# Mutations in an antibody Fv against a bacterial four helix bundle protein

The target was a bacterial four helix bundle protein.

Target sequence: MLKDLHERVPKFSKQYKYLLGEKMLGCCAECIVLINQISTERENEKRIVYVSEISINISKLLTYVRVANELHQLGKENAYFFLSEKILDILNQTENWKKFLQKR

Starting Fv, numbered sequentially along each chain: VH: QVQLQQSGAELVRPGTSVKMSCKAAGYTFTDDDMGWIKQRPGHGLEWIGDIDPKNGNTNYNEKFKVKATLTADTSSVTAYMQLSSLTSEDSAIYYCTRIYADLLDYWGQGTLVTVSA VL: DIVMTQSPSSLAMSVGQKVTLSCKSSQSLQSSPLSFGPYAWYQQKPGQSPKMLVYFGIDRDSGVPDRFIGSGSGTDFTLTISSVQAEDLADYFCQQYLKGRYTFGAGTKLELK

Predicted structure:
Amino acid sequence: MLKDLHERVPKFSKQYKYLLGEKMLGCCAECIVLINQISTERENEKRIVYVSEISINISKLLTYVRVANELHQLGKENAYFFLSEKILDILNQTENWKKFLQKR
Amino acid sequence: QVQLQQSGAELVRPGTSVKMSCKAAGYTFTDDDMGWIKQRPGHGLEWIGDIDPKNGNTNYNEKFKVKATLTADTSSVTAYMQLSSLTSEDSAIYYCTRIYADLLDYWGQGTLVTVSA
Amino acid sequence: DIVMTQSPSSLAMSVGQKVTLSCKSSQSLQSSPLSFGPYAWYQQKPGQSPKMLVYFGIDRDSGVPDRFIGSGSGTDFTLTISSVQAEDLADYFCQQYLKGRYTFGAGTKLELK
């Protein structure tokens, strides 16, 4: 995901790089920070909070990708389908992770 | 506590069929899919397929789609796997496992099937 | 199907040594640098069913000792045992579970010298 966005965001028009592209990359960066926090966290309740925040960031990213597609910033029509499929897979995985942590 | 109790070992002839059972306890049977795994020495673990006990929907590994038939009976809280047209390659330990949030979190003790002439 | 390739196939170790088991997927399970994803590690002792150790790539299941450490991203995954104990002698399998399709590595046998 981050690689795909790293390649596509520089091709946005100048105005949309700052309004949308940076927000998209920021969601990915925040997920990386949260993963590092989970890796050292032993309390299950705190881990659930961090996983929930990952889900929020991934949901935001999906919304930003949809907006970028509607503003014709993704270039090819199949780019939206490609990115949205990856984001939805990641979102499903994080929701399953959260569900599994909550059974504890 | 989740428990999966599988039926006993089977000694069967080539060309026949065998049906094994997996009785579930300690959770709501219809909430989670039941998966089936084959283990042979030297071949590791192979996913056969899984079944949703609520509606009977199945998801098979293409390799086993003709070989295996998965069913579930909600009244007896039991999942079943039938293997058909048995050959020596079907001699293995077969596990049932609960699929919770896409994870195989509880495993039965396994059913040994030996196909011998 | 996603092929999971494990190495080494067997390994003999002394108690207290650090062990690293490797698994490679035939396609990316997650975008690098994300370290979580739809992959897990299992332990199987002789005569027993497999037991899940690590799930979602990095998270230890309940009751799994801290010495078991999952890591990796993209196509390259490891299970590290920081200080092997006698009870860790078993077969270890990696597994992917992307989109409800499951494939396992061939396993690594860990033996005591």

All structures and binding outcomes described here were computed, and none was measured experimentally.

## L:Gln30 to Asp, L:Pro33 to Glu and L:Ser35 to Gly

The first candidate combined L:Gln30 to Asp, L:Pro33 to Glu and L:Ser35 to Gly in CDR-L1, and was predicted to strengthen binding greatly. (H: and L: mark the heavy and light chains; target residues have no prefix.) L:Asp30 exchanged a hydrogen bond to Gln93 for a salt bridge with Lys86 and packing against Ile90, despite approaching the like-charged Asp89. Where proline had rested against Leu2 and Ile32, L:Glu33 hydrogen-bonded to the backbone of Met1 and Leu2, plausibly because a carboxylate suits the exposed amides at the start of a helix. L:Gly35, like serine, only grazed Ile35. The individual contributions were not separated, and all three mutations entered the parent sequence, the best design so far.

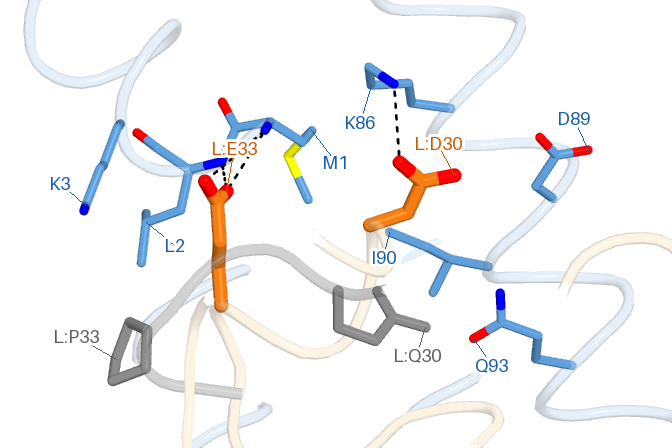
L:Gln30 to Asp and L:Pro33 to Glu near Met1, Leu2, Lys86 and Gln93, with old side chains gray, new ones orange and target residues blue. Each close-up shows one of several predicted models, with close polar atoms joined by dashes; only those that persist from model to model count as bonds in the text.

## H:Asp102 to Tyr, L:Phe36 to Leu and L:Phe56 to Tyr

Combining H:Asp102 to Tyr (CDR-H3), L:Phe36 to Leu (CDR-L1) and L:Phe56 to Tyr (CDR-L2) produced a large predicted loss. In the parent sequence, the aspartate hydrogen-bonded to Asn96 and both phenylalanines lay against Trp97. The candidate could not be placed reliably on the target, so its contacts offered no explanation, and it was discarded.

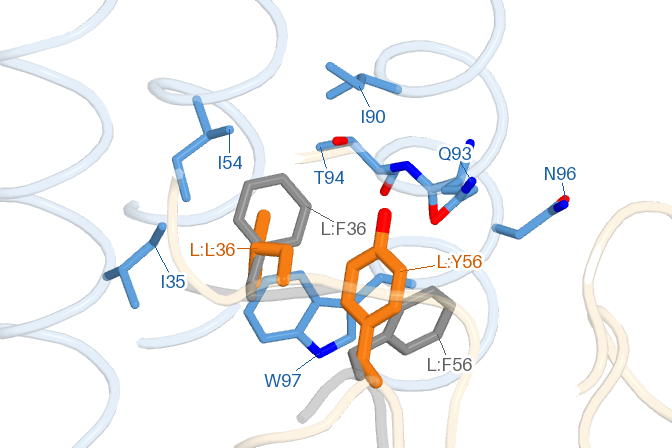
L:Phe36 to Leu and L:Phe56 to Tyr, with Ile35, Thr94, Asn96 and Trp97.

## L:Leu34 to Thr

L:Leu34 to Thr, in CDR-L1, was predicted to impair binding severely and was rejected. Leucine had reached Cys28, whereas threonine met Ile32 and Ile35, and nearby L:Asp30 lost its salt bridge with Lys86. New heavy-chain hydrogen bonds did not compensate. A shorter, more polar side chain probably seated the loop less well on this nonpolar surface.

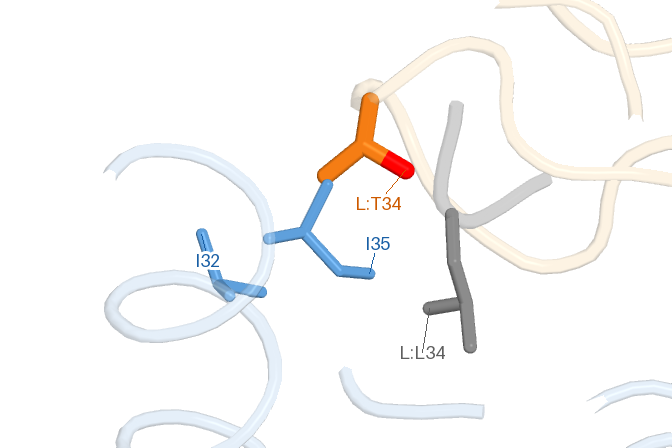
L:Leu34 to Thr beside Ile32 and Ile35, with the old binder superposed on the new pose.

## L:Ser62 to Gln

L:Ser62 to Gln, in CDR-L2, left predicted binding essentially unchanged. Both residues merely brushed Arg104, suggesting that a longer polar side chain had little to gain at this edge of the interface. Serine was retained.

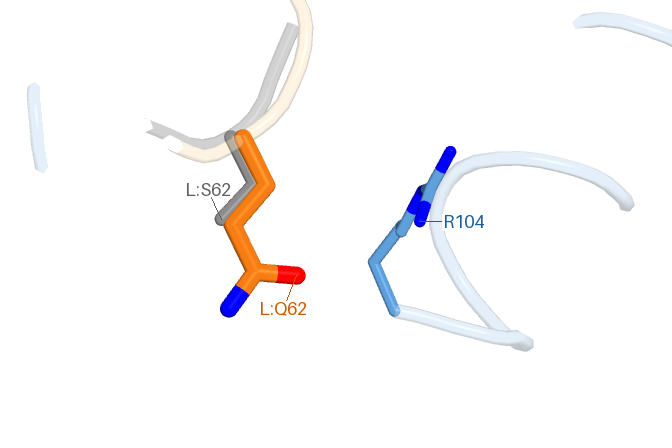
L:Ser62 to Gln beside Arg104.

## L:Leu34 to Asn and L:Ser62 to Thr

A candidate carrying L:Leu34 to Asn and L:Ser62 to Thr greatly underperformed in silico and was dropped. Its binding geometry was uncertain. Replacing the leucine against Cys28 with a polar amide seemed the likelier cause, since the peripheral L:Ser62 had already tolerated one substitution.

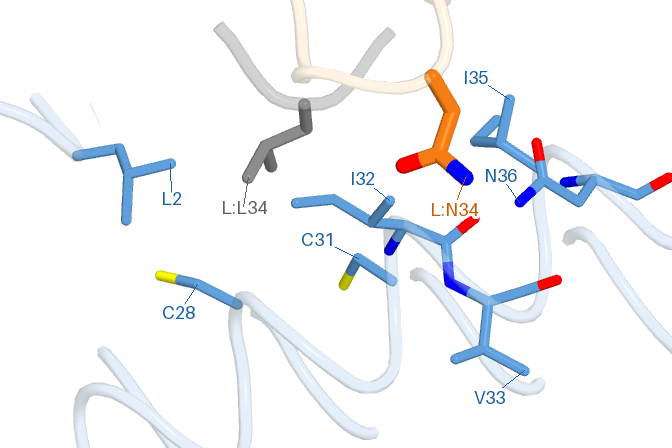
L:Leu34 to Asn, superposed on the parent pose near Cys28, Cys31, Ile32 and Ile35.

## L:Leu34 to Gly and L:Gly37 to Tyr

Together, L:Leu34 to Gly and L:Gly37 to Tyr were predicted to weaken binding sharply, and neither was kept. No dependable complex emerged. Removing the leucine side chain may have cost hydrophobic packing, while a bulky ring in place of the glycine near Gln93 may have distorted CDR-L1.

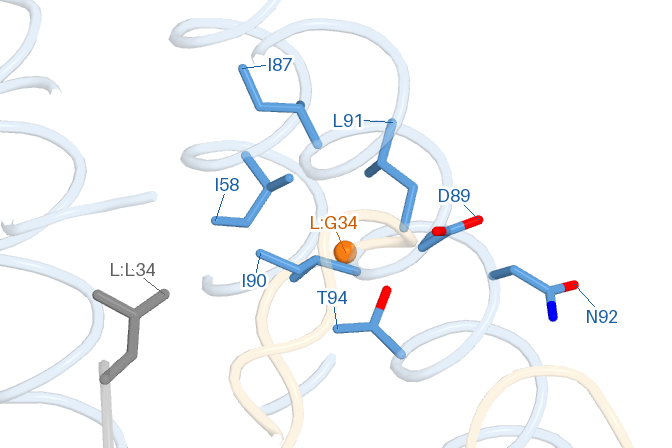
L:Leu34 to Gly, overlaid on the parent pose with Ile58, Ile90 and Thr94.

## L:Leu29 to Pro and L:Tyr55 to Leu

With L:Leu29 to Pro in CDR-L1 and L:Tyr55 to Leu in the framework, the candidate outperformed the parent sequence in silico. Proline gave up a marginal contact with Gln93, while L:Leu55 kept the tyrosine's packing against Phe100 but not Trp97. Elsewhere, L:Asp30 gained a hydrogen bond to the Met1 backbone and no longer sat close to Asp89, and H:Tyr106 hydrogen-bonded to Arg104, although L:Lys99 lost a salt bridge with Glu85. Proline may have settled the loop favorably, but neither mutation was tested alone. Both were carried forward.

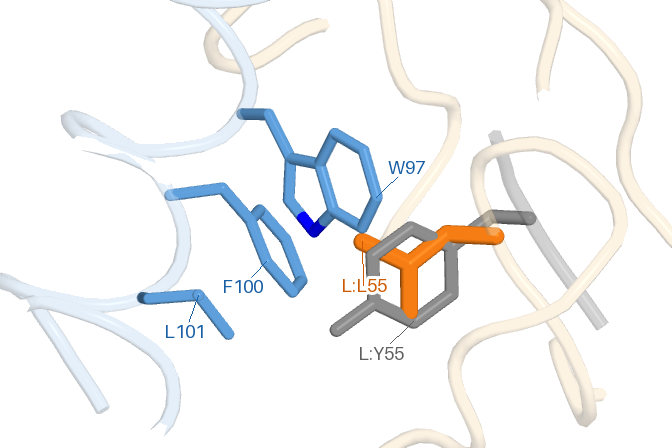
L:Tyr55 to Leu beside Trp97, Phe100 and Leu101.

## H:Tyr100 to Glu and L:Ser31 to Tyr

H:Tyr100 to Glu (CDR-H3) with L:Ser31 to Tyr (CDR-L1) gave a predicted loss and was not adopted. Glutamate formed a salt bridge with Lys103 but surrendered the ring's contact with Lys99. L:Tyr31 lay against Ile90 and Gln93 without serine's hydrogen bond to the latter, and L:Asp30 lost contact with Met1 and Ile90. Added charge pairing apparently did not repay the lost packing and hydrogen bonds.

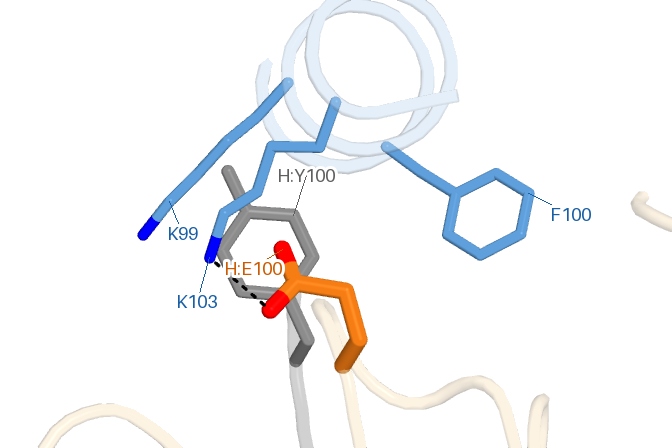
H:Tyr100 to Glu with Lys99, Phe100 and Lys103.

## H:Leu103 to Ala

H:Leu103 to Ala, in CDR-H3, was predicted to weaken binding, so leucine stayed. Alanine still touched Phe100, but its methyl group presumably covered less of the ring. Contacts around Arg104 also shifted, with L:Asp59 and L:Arg60 engaging it as H:Tyr106 lost its hydrogen bond.

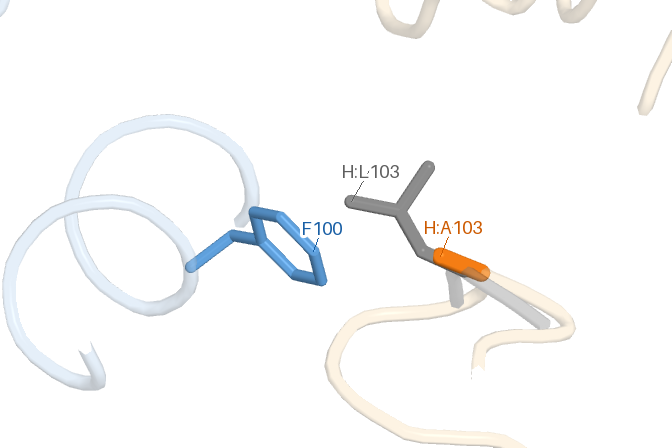
H:Leu103 to Ala beside Phe100.

## H:Asp102 to Tyr and L:Leu34 to Asp

Pairing H:Asp102 to Tyr with L:Leu34 to Asp brought a large predicted loss, and the parent sequence stood. The modelled arrangement was too uncertain to interpret. L:Leu34 had lain against Cys28 and Ile90, where burying a carboxylate would probably be costly, though the heavy-chain mutation may also have contributed.

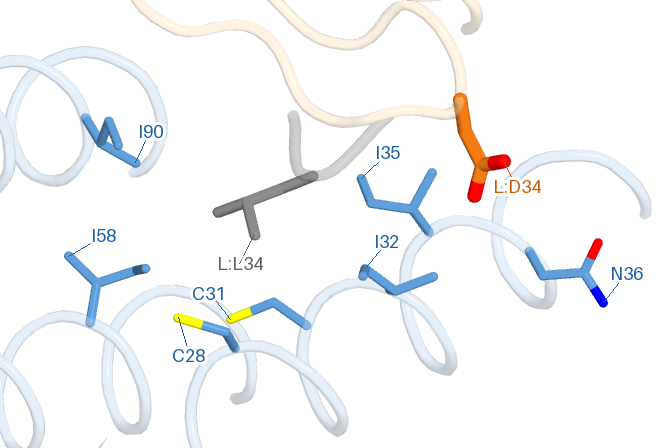
L:Leu34 to Asp, superposed on the parent pose near Cys28, Ile32 and Ile90.

## L:Phe36 to Ile

On its own, L:Phe36 to Ile underperformed in silico by a wide margin. Phenylalanine had spanned Ile35, Ile90, Thr94 and Trp97, whereas isoleucine reached only Ile35 and Trp97. Hydrophobicity alone therefore seemed insufficient at a site suited to a broad aromatic ring, and phenylalanine was retained.

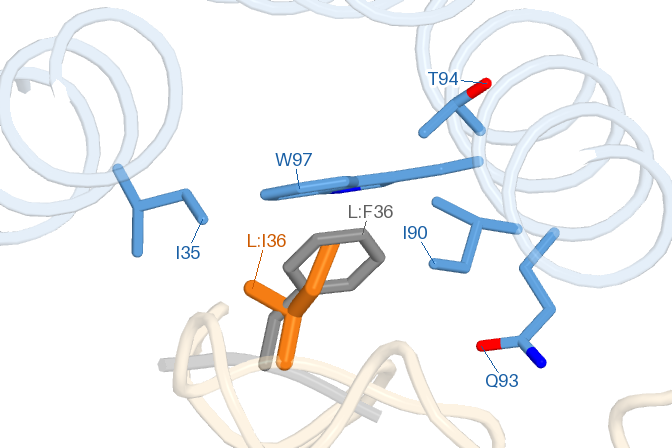
L:Phe36 to Ile among Ile35, Ile90, Thr94 and Trp97.

## L:Glu33 to Leu

L:Glu33 to Leu was predicted to impair binding greatly and was discarded. Glutamate had hydrogen-bonded to the backbone of Met1, Leu2 and Lys3. Leucine, whose side chain cannot accept such bonds, only skimmed these residues, and L:Asp30 also lost hold of Met1. This supported the inference that the carboxylate anchored CDR-L1 by capping the helix.

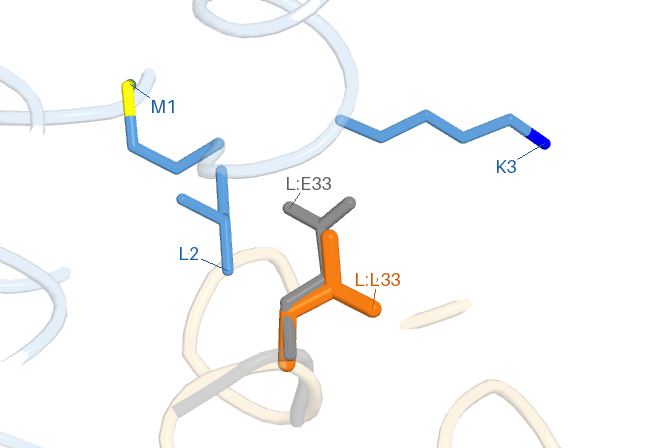
L:Glu33 to Leu beside Met1, Leu2 and Lys3.

## H:Asp102 to Tyr and L:Asp30 to Asn

H:Asp102 to Tyr together with L:Asp30 to Asn resulted in a large predicted loss, and neither was kept. Tyrosine touched Asn96 without the aspartate's hydrogen bond. L:Asn30 hydrogen-bonded to Asp89 but lacked both the Lys86 salt bridge and the Met1 contacts, and L:Glu33 lost its bond to Lys3. Because each mutation removed a polar interaction, either could have been responsible.

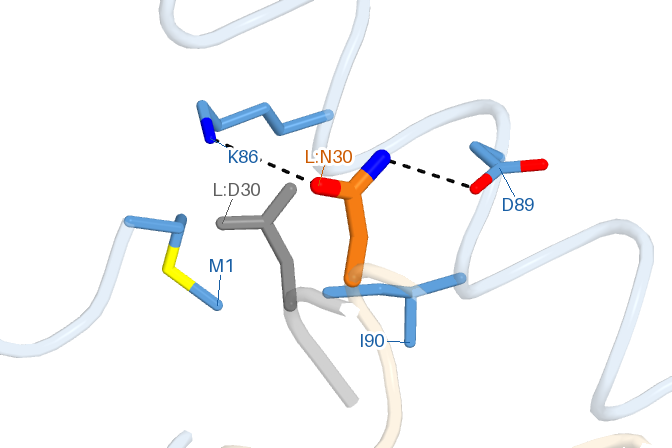
L:Asp30 to Asn with Met1, Lys86, Asp89 and Ile90.

## H:Ala101 to Asn, L:Asp30 to Ile and L:Leu34 to Lys

The combination of H:Ala101 to Asn (CDR-H3), L:Asp30 to Ile and L:Leu34 to Lys was predicted to weaken binding severely and was rejected. Without a trustworthy structure, the cause remained conjectural. Asparagine may have crowded Asn96 and Lys99 where alanine had fitted, isoleucine could not form the Lys86 salt bridge, and lysine introduced charge where leucine had met Cys28 and Ile90.

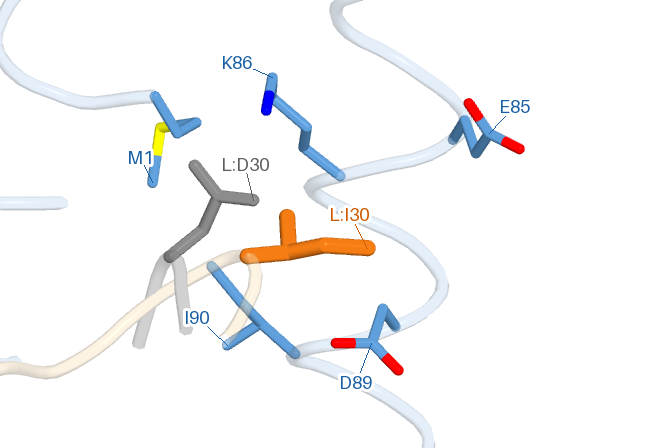
L:Asp30 to Ile, overlaid on the parent pose near Met1, Lys86 and Ile90.

## L:Tyr97 to Phe

L:Tyr97 to Phe, in CDR-L3, was predicted to improve binding and was adopted. Neither residue contacted the target consistently, so direct contacts did not explain the result. Elsewhere, H:Asp32 gained a salt bridge with Lys103, H:Ala101 met Phe100 and L:Asp59 met Ile38. Removing the hydroxyl may have subtly repositioned the surrounding loops.

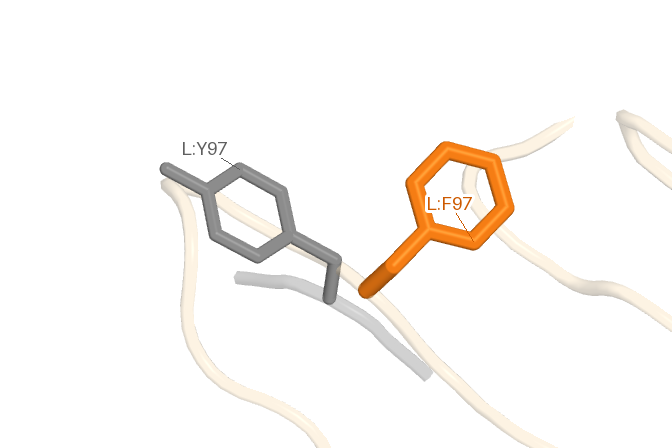
L:Tyr97 to Phe, with no target residue near enough to be drawn.

## The resulting design

The L:Tyr97 to Phe candidate was the best overall and far outperformed the starting Fv in silico. It differed from the start by L:Pro29, L:Asp30, L:Glu33, L:Gly35, L:Leu55 and L:Phe97, and its interface was modelled with confidence.

Final sequence: VH: QVQLQQSGAELVRPGTSVKMSCKAAGYTFTDDDMGWIKQRPGHGLEWIGDIDPKNGNTNYNEKFKVKATLTADTSSVTAYMQLSSLTSEDSAIYYCTRIYADLLDYWGQGTLVTVSA VL: DIVMTQSPSSLAMSVGQKVTLSCKSSQSPDSSELGFGPYAWYQQKPGQSPKMLVLFGIDRDSGVPDRFIGSGSGTDFTLTISSVQAEDLADYFCQQFLKGRYTFGAGTKLELK

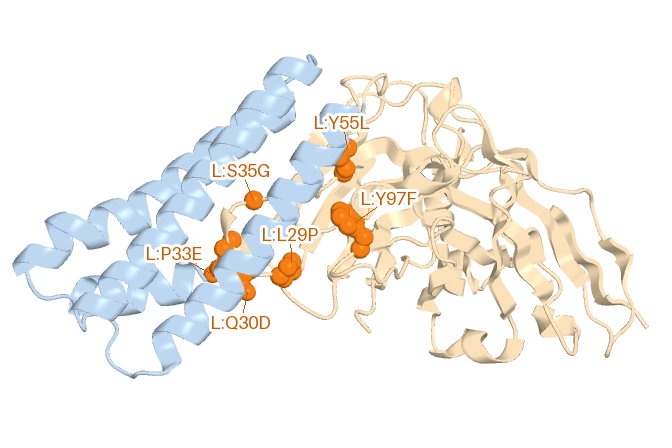
The final complex, with the target pale blue, the binder pale orange and side chains that differ from the start as orange spheres.

## What the predictions favored

The predictions favored a CDR-L1 that combined acidic and hydrophobic anchors. L:Glu33 engaged the backbone of Met1 to Lys3, and L:Asp30 paired with Lys86, although the aspartate was never tested alone. Beside them, the target preferred a sizeable aliphatic side chain at L:Leu34, against Cys28, Cys31, Ile32 and Ile90, and an aromatic ring at L:Phe36, against Ile35, Thr94 and Trp97.

Further nonpolar packing centered on Trp97, met by L:Phe56 and L:Ile58, and on Phe100, met by H:Tyr100, H:Leu103 and L:Leu55. Around this core, H:Asp102 hydrogen-bonded to Asn96, and binder aspartates paired with Arg42, Arg47, Lys103 and Arg104, though those salt bridges were not probed directly.

The predictions argued against small, polar or charged replacements for L:Leu34, smaller side chains at L:Phe36 or H:Leu103, and removal of the CDR-L1 carboxylates. Tyrosine in place of H:Asp102 appeared only in candidates with large predicted losses, but always alongside other mutations. Overall, the favored binder kept its hydrophobic packing intact and placed acidic groups where the target offered backbone amides or positive charges.